# Swapping residues in a nanobody against a bacterial AAA domain-containing protein

Target, a bacterial AAA domain-containing protein: MGAGKSTKSKEIAVNKNAVLLSEDEWLSSLYPNQIESFEDYLKFSAQIKPLVKKHVQNILSVGTDVVMDFPANTQGQRKWFLELVLDVNSSHQLIYLNLTNE

Starting nanobody, numbered sequentially rather than by an antibody scheme: QVQLVESGGGLVQPGGSLRLSCAASRSIFDAYDIGWYRQAPGKERESVASHFYSGNTIYADSVKGRFTISRDNAKNTVYLQMNSLKPEDTAVYYCTTADTDTGKISWGQGTQVTVSS

In silico complex, binder last:
Amino acid sequence: MGAGKSTKSKEIAVNKNAVLLSEDEWLSSLYPNQIESFEDYLKFSAQIKPLVKKHVQNILSVGTDVVMDFPANTQGQRKWFLELVLDVNSSHQLIYLNLTNE
Amino acid sequence: QVQLVESGGGLVQPGGSLRLSCAASRSIFDAYDIGWYRQAPGKERESVASHFYSGNTIYADSVKGRFTISRDNAKNTVYLQMNSLKPEDTAVYYCTTADTDTGKISWGQGTQVTVSS
Repeated sequence: MGAGKSTKSKEIAVNKNAVLLSEDEWLSSLYPNQIESFEDYLKFSAQIKPLVKKHVQNILSVGTDVVMDFPANTQGQRKWFLELVLDVNSSHQLIYLNLTNE
Repeated sequence: QVQLVESGGGLVQPGGSLRLSCAASRSIFDAYDIGWYRQAPGKERESVASHFYSGNTIYADSVKGRFTISRDNAKNTVYLQMNSLKPEDTAVYYCTTADTDTGKISWGQGTQVTVSS
């Protein structure tokens, strides 16, 4: 279990020649040692989401696929990913992993 | 409506151990980060241990080295193993979830842990 989702995301990114974005990597790099509670996590996650959205849309717009290692198991979480793609007129793909049985 | 069911609380002597369990529906277990908060009488709720979807775990400094959070995906259950318990650990312990889409923390009903000689 422990290495499954993150390892799978990396494998897909290599196979698709895609850019990998990891929520954990962004949060740990931007907010080192600052996430000590769910309140911290929710606050900082909300802060990066608009920047991540713009960054993903820019990558897709220049013709590169994106793999996102972000939470994607609720309909609301998946809706956010779908909105990223729908707002971008691009033939390239946004790839994310559903946690169930992955 | 998020449902979280805690169990395993009780009365224990200093230095003893308890294991708390938090059962969740599969959809909640698969979708959310799950953790434990506690609230001692007259104090604010505080985060104790968190298990993030990434597999990362975080512990309050006051419990680090003594408490271990783990999950059993087959049982849709998160555990808090509490060792070397101290009177200061006396509190109601709540299983919690965090939802990055809504920005909400959801809470179980709580289970009482009392550490007393």

Every structure and binding effect here came from computation, not measurement.

## I34L/N56R

In the starting nanobody, I34 in CDR1 grazed target F38, while N56 in CDR2 hydrogen-bonded to target D24. Computed for I34L/N56R: tighter binding, making this candidate the current lead. L34 stayed marginal, whereas R56 formed a salt bridge with D24. Charge pairing probably helped, although the swaps were not tested separately.

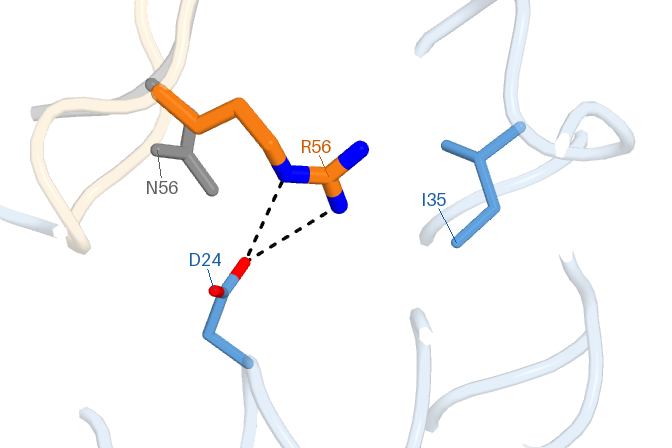
N56R beside target D24 and I35, with the old side chain gray, the new one orange and target residues blue. Only one of the repeated predictions is pictured each time, with dashes for its possible hydrogen bonds; a bond that most other predictions lack is treated as absent in the text.

## T97F/G103N

In CDR3, T97 and G103 only brushed target F38 and L42, respectively. As a variant of the current lead, T97F/G103N was predicted to bind about equally well and was not kept. Both new side chains remained peripheral, which may explain why their extra bulk achieved little.

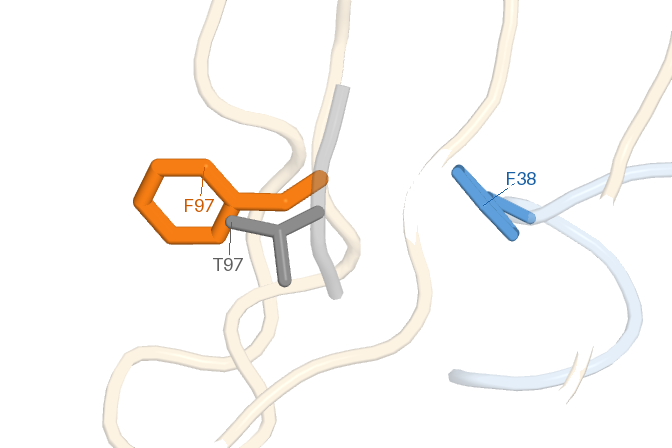
T97F beside target F38.

## S27G/Y32H/D33G/S54N

Binder S27 had no consistent partner, Y32 rested against target N73, and S54 against target D24. Binder D33 contacted target F38 and Y41, hydrogen-bonding to the latter. Basically, these swaps pushed predicted binding downward. N54 added a hydrogen bond to D24, but H32 and G33 made only glancing contacts, and framework Y37 lost its hold on F38. Removing the side chain beside two aromatic rings plausibly contributed.

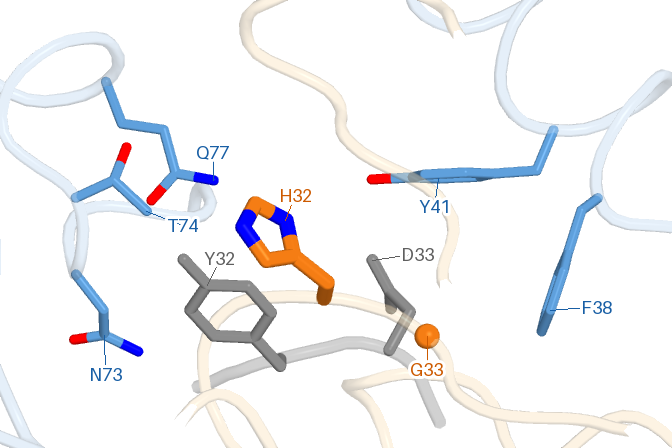
Y32H/D33G with target F38, Y41, N73, T74 and Q77.

## F52H/T100D

Binder F52 lay against target F38 and Y41. T100, in CDR3, touched target Y41 and hydrogen-bonded to Q77 and, through its backbone, K49. Computed for F52H/T100D: much weaker binding. No reliable complex emerged, so contacts could not explain the loss or assign it to either swap.

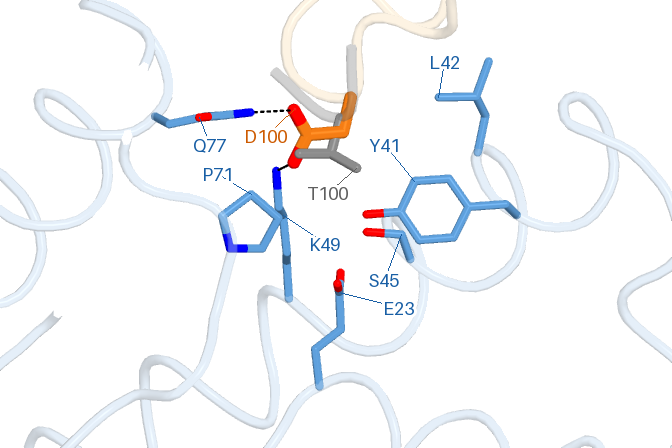
T100D with nearby target residues, including Y41, K49 and Q77.

## D33P/F52H

Binder D33 and F52 both leaned on target F38 and Y41. As a variant of the current lead, D33P/F52H was an equally effective binder in the model and was set aside. P33 and H52 both preserved that packing, suggesting that covering the rings mattered more than D33's hydrogen bond. Histidine at 52 was tolerable in this combination.

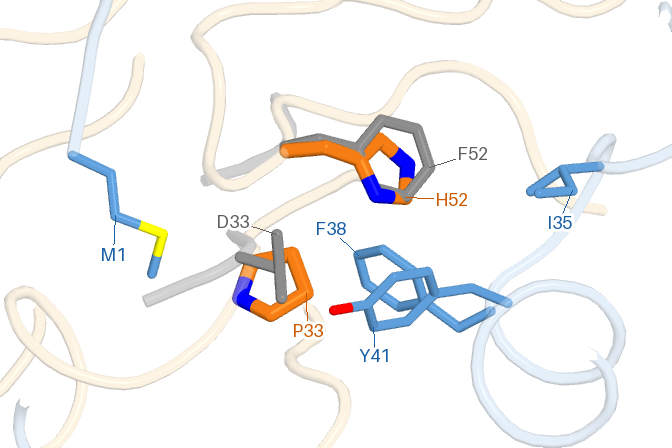
D33P/F52H with target M1, I35, F38 and Y41.

## A31Q/S50L

Binder A31 skimmed target N73, and S50 sat against target F38. Basically, A31Q/S50L moved predicted binding nowhere, and the current lead stayed. Q31 remained marginal, while L50 also reached target S37. There was apparently room for leucine but no clear reward.

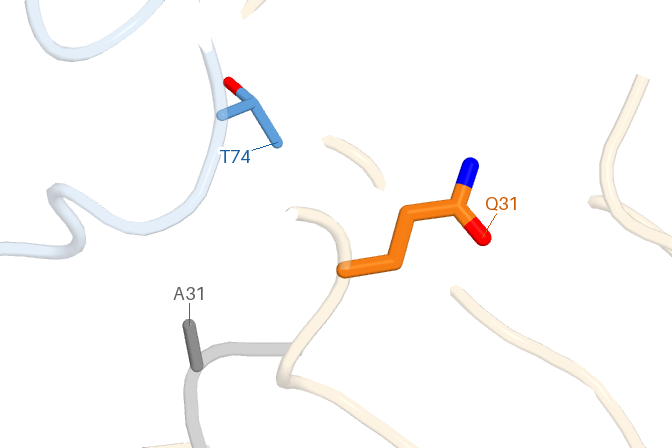
A31Q near target T74, with the old binder superimposed on the new pose.

## D33E/S54R

Binder D33 contacted target F38 and Y41, while S54 nestled against target D24. Computed for D33E/S54R: weaker binding. E33 retained the old contacts, but R54 left D24 for a salt bridge with target D69. Binder Y32 and Y53 also lost packing against target N73 and L99, respectively. Such losses may have outweighed the new charge pair.

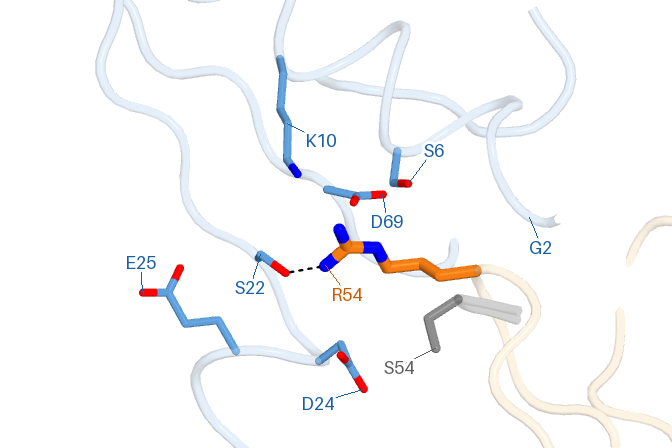
S54R among target residues including D24, E25 and D69.

## Y53L/R56S

In CDR2, Y53 spread across target D69, F70, P71 and L99, and R56 paired with target D24. As a variant of the current lead, Y53L/R56S was a weaker predicted binder. L53 merely grazed target N73, and S56 hardly reached D24. Losing the salt bridge was a plausible cost, though the tyrosine's packing disappeared with it.

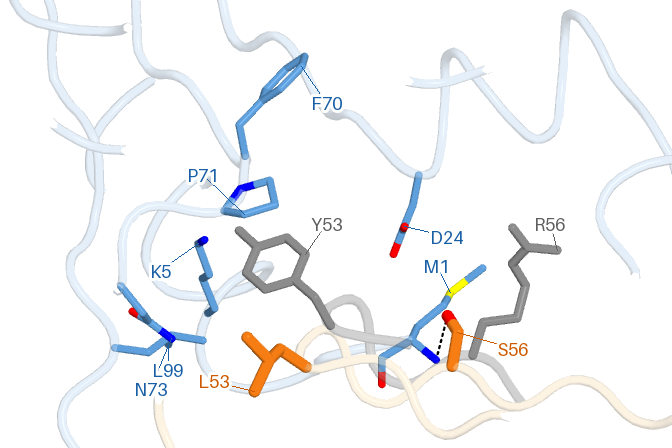
Y53L/R56S with target residues including D24, F70, P71 and L99.

## I58T/T100F/G103N/I105T

Binder I58 touched target I35, T100 engaged target Y41, K49 and Q77, G103 brushed target L42, and I105 covered target F38, E39 and L42. Basically, this set pushed predicted binding far downward, leaving no trustworthy pose. Trading two hydrophobic isoleucines for threonines, or putting a ring among polar partners at 100, could each have hurt.

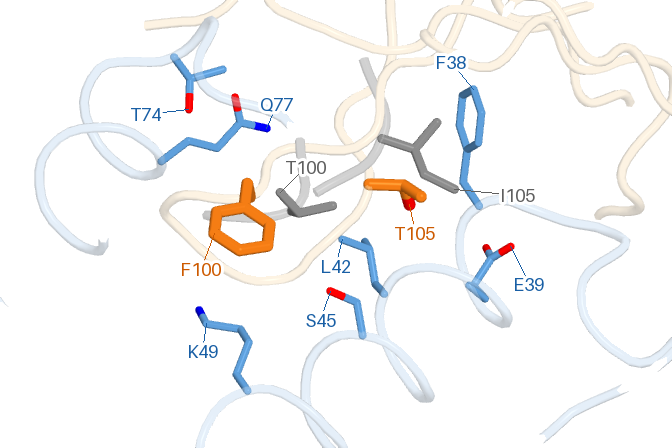
T100F/I105T with target residues including F38, L42, K49 and Q77.

## T100P/K104R

Binder T100 offered its backbone to target K49 and also bonded to Q77, whereas K104 scarcely met target L42. Computed for T100P/K104R: much weaker binding, without a dependable pose. Proline restricts the backbone and lacks a hydroxyl, making it the likelier culprit beside the conservative K104R.

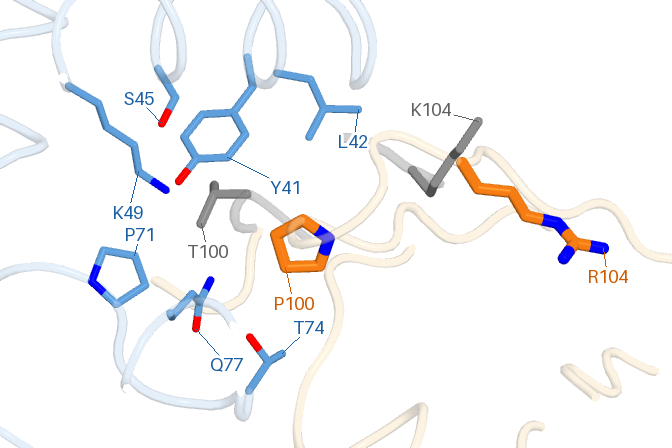
T100P/K104R with target residues including L42, K49 and Q77.

## I28L/I105F

Binder I28 lightly touched target N73, while I105 fitted against target F38, E39 and L42. As a variant of the current lead, I28L/I105F was predicted to be a far weaker binder. The model could not place it convincingly. A rigid ring may have crowded the site at 105, although I28L could also have disturbed CDR1.

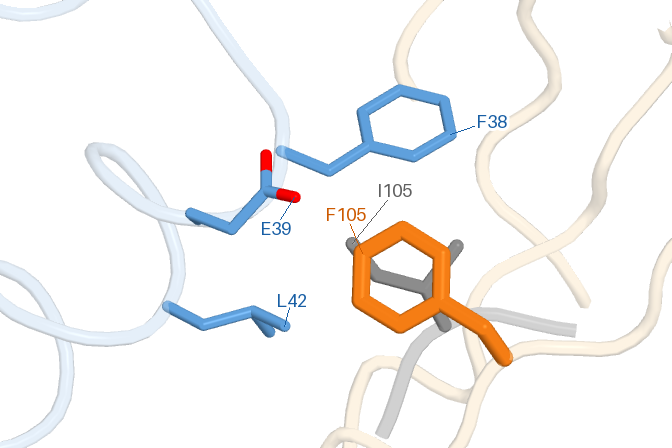
I105F with target F38, E39 and L42.

## L34I/G35R

Binder L34 and G35 both lay just within reach of target F38. Basically, L34I/G35R drove predicted binding sharply downward, and no credible complex formed. Since isoleucine at 34 had worked in the starting design, suspicion fell on arginine, which probably lacked room where glycine had been.

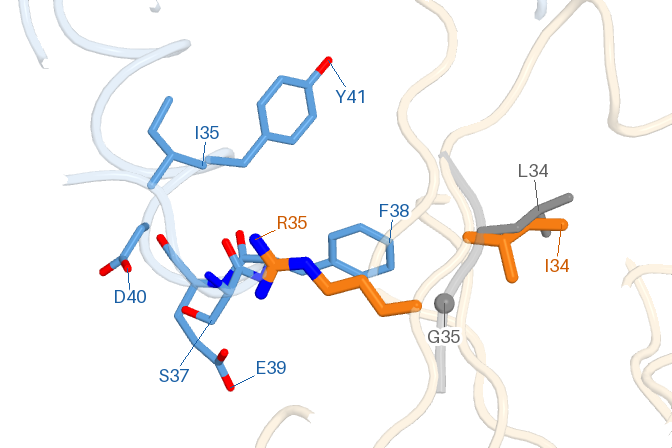
L34I/G35R near target residues including F38, with the variant superimposed on the earlier design's pose.

## D30I/D33P/Y53L/T100D

Binder D30 lacked a lasting contact, D33 met target F38 and Y41, Y53 covered the patch around target P71, and T100 engaged target Y41, K49 and Q77. Computed for this combination: tighter binding, and it became the current lead.

I30 packed against target N73 and bonded to it through the backbone. P33 retained the aromatic contacts, while L53 only grazed target M1. D100 formed a salt bridge with K49 and kept a hydrogen bond to Q77, which binder A31 and D101 now also engaged.

Y53L and T100D had each appeared in a losing candidate, so context evidently mattered. Perhaps removing acids at 30 and 33 made a new one at 100 easier to accommodate, but no swap was isolated.

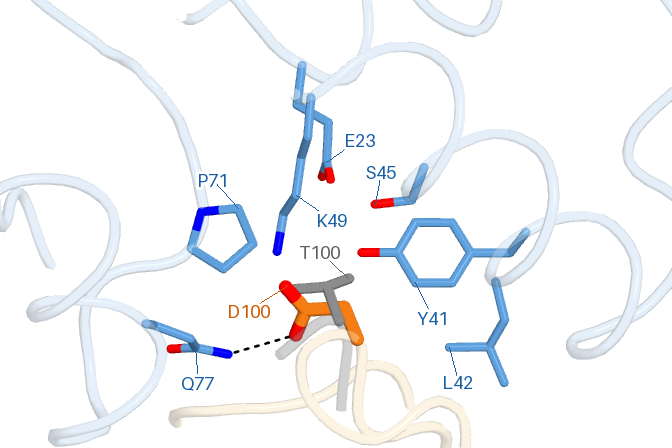
T100D among target residues including Y41, K49 and Q77.

## T97F/K104R

Binder T97 and K104 had only slight contact with target F38 and L42, respectively. As a variant of the current lead, T97F/K104R was a stronger predicted binder and replaced it. Both new residues stayed peripheral, so the contacts did not explain the gain. Each swap had appeared earlier, in other company, without an improvement.

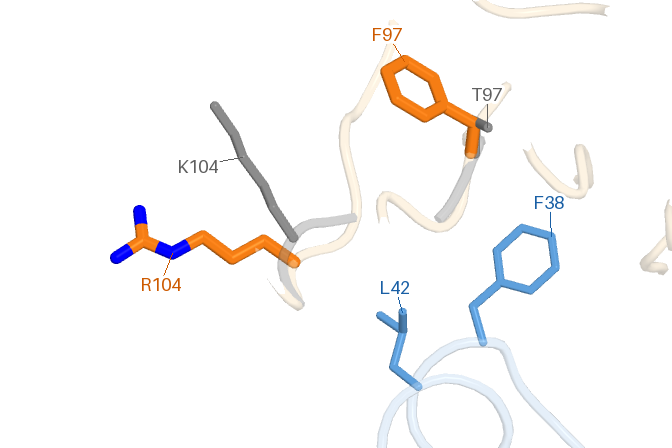
T97F/K104R with target F38 and L42.

## T96V/A98I/D101E/R104A

In CDR3, T96 touched target F38, and A98 tucked against F38, Y41 and L42. Binder D101 contacted target T74, G76 and Q77, while R104 skirted L42. Basically, these swaps sent predicted binding far downward, with no reliable pose. Isoleucine may have overfilled alanine's niche, or the longer glutamate may have misplaced hydrogen bonds.

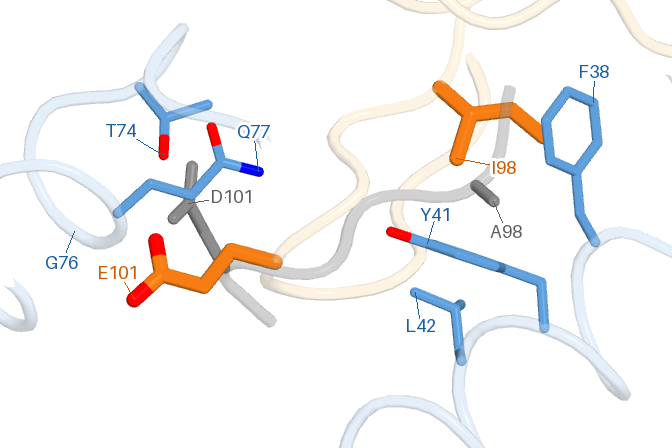
A98I/D101E with target F38, Y41, L42, T74, G76 and Q77.

## Y32W/D100H

Binder Y32 rested on target T74, and D100 bonded to target K49 and Q77. Computed for Y32W/D100H: much weaker binding. W32 still touched T74, but H100 turned to target Y41 and P71, abandoning both former partners. Losing the salt bridge and the Q77 bond was the likeliest cause.

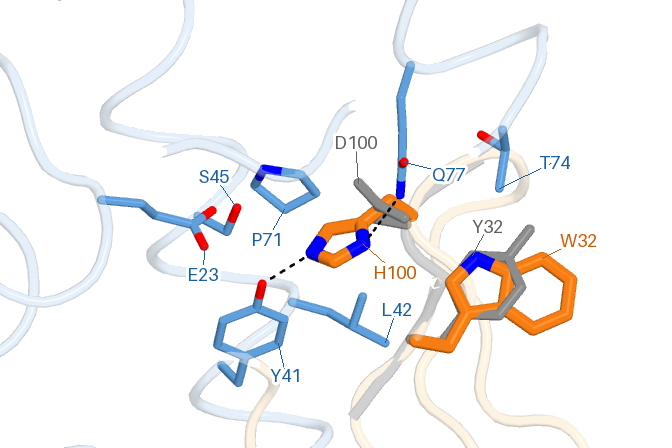
Y32W/D100H with target residues including Y41, P71, T74 and Q77.

## The final design

The best design carried D30I/D33P/I34L/Y53L/N56R/T97F/T100D/K104R and was predicted to bind far better than the start, with a confidently modelled interface.

Final sequence: QVQLVESGGGLVQPGGSLRLSCAASRSIFIAYPLGWYRQAPGKERESVASHFLSGRTIYADSVKGRFTISRDNAKNTVYLQMNSLKPEDTAVYYCTFADDDTGRISWGQGTQVTVSS

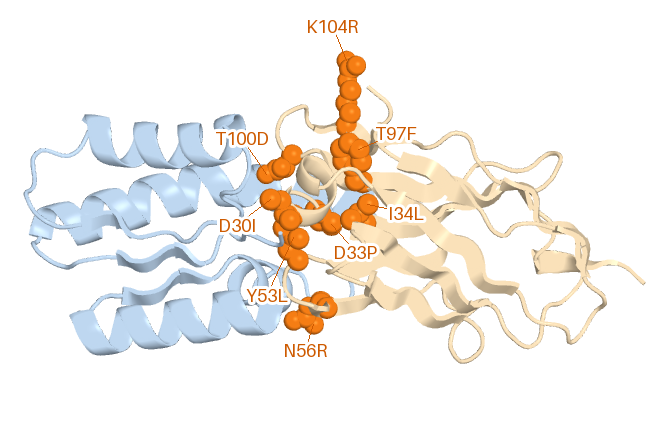
The final complex, with the target pale blue, the binder pale orange and side chains differing from the start as orange spheres.

## What this target wants

The predictions favored close packing around target F38, Y41 and L42, supplied by binder P33, Y37, S50, F52, T96, A98 and I105. That meant aromatic rings at 37 and 52, compact residues at 33 and 98, and an aliphatic side chain at 105.

Around this core, they favored complementary charges: binder R56 for target D24, and binder D100 for target K49. Binder I30, A31 and D101 added hydrogen bonds to target N73, T74 and Q77, the first two through their backbones. F97 and R104 were favored together, for unclear reasons.

Candidates fared poorly with bulk at 35 or 98, glycine at 33, arginine at 54, serine at 56, a ring at 100, or threonine or phenylalanine at 105. Because swaps always came in groups, these cautions remain inferences, and the predictions favored judging each swap alongside its companions.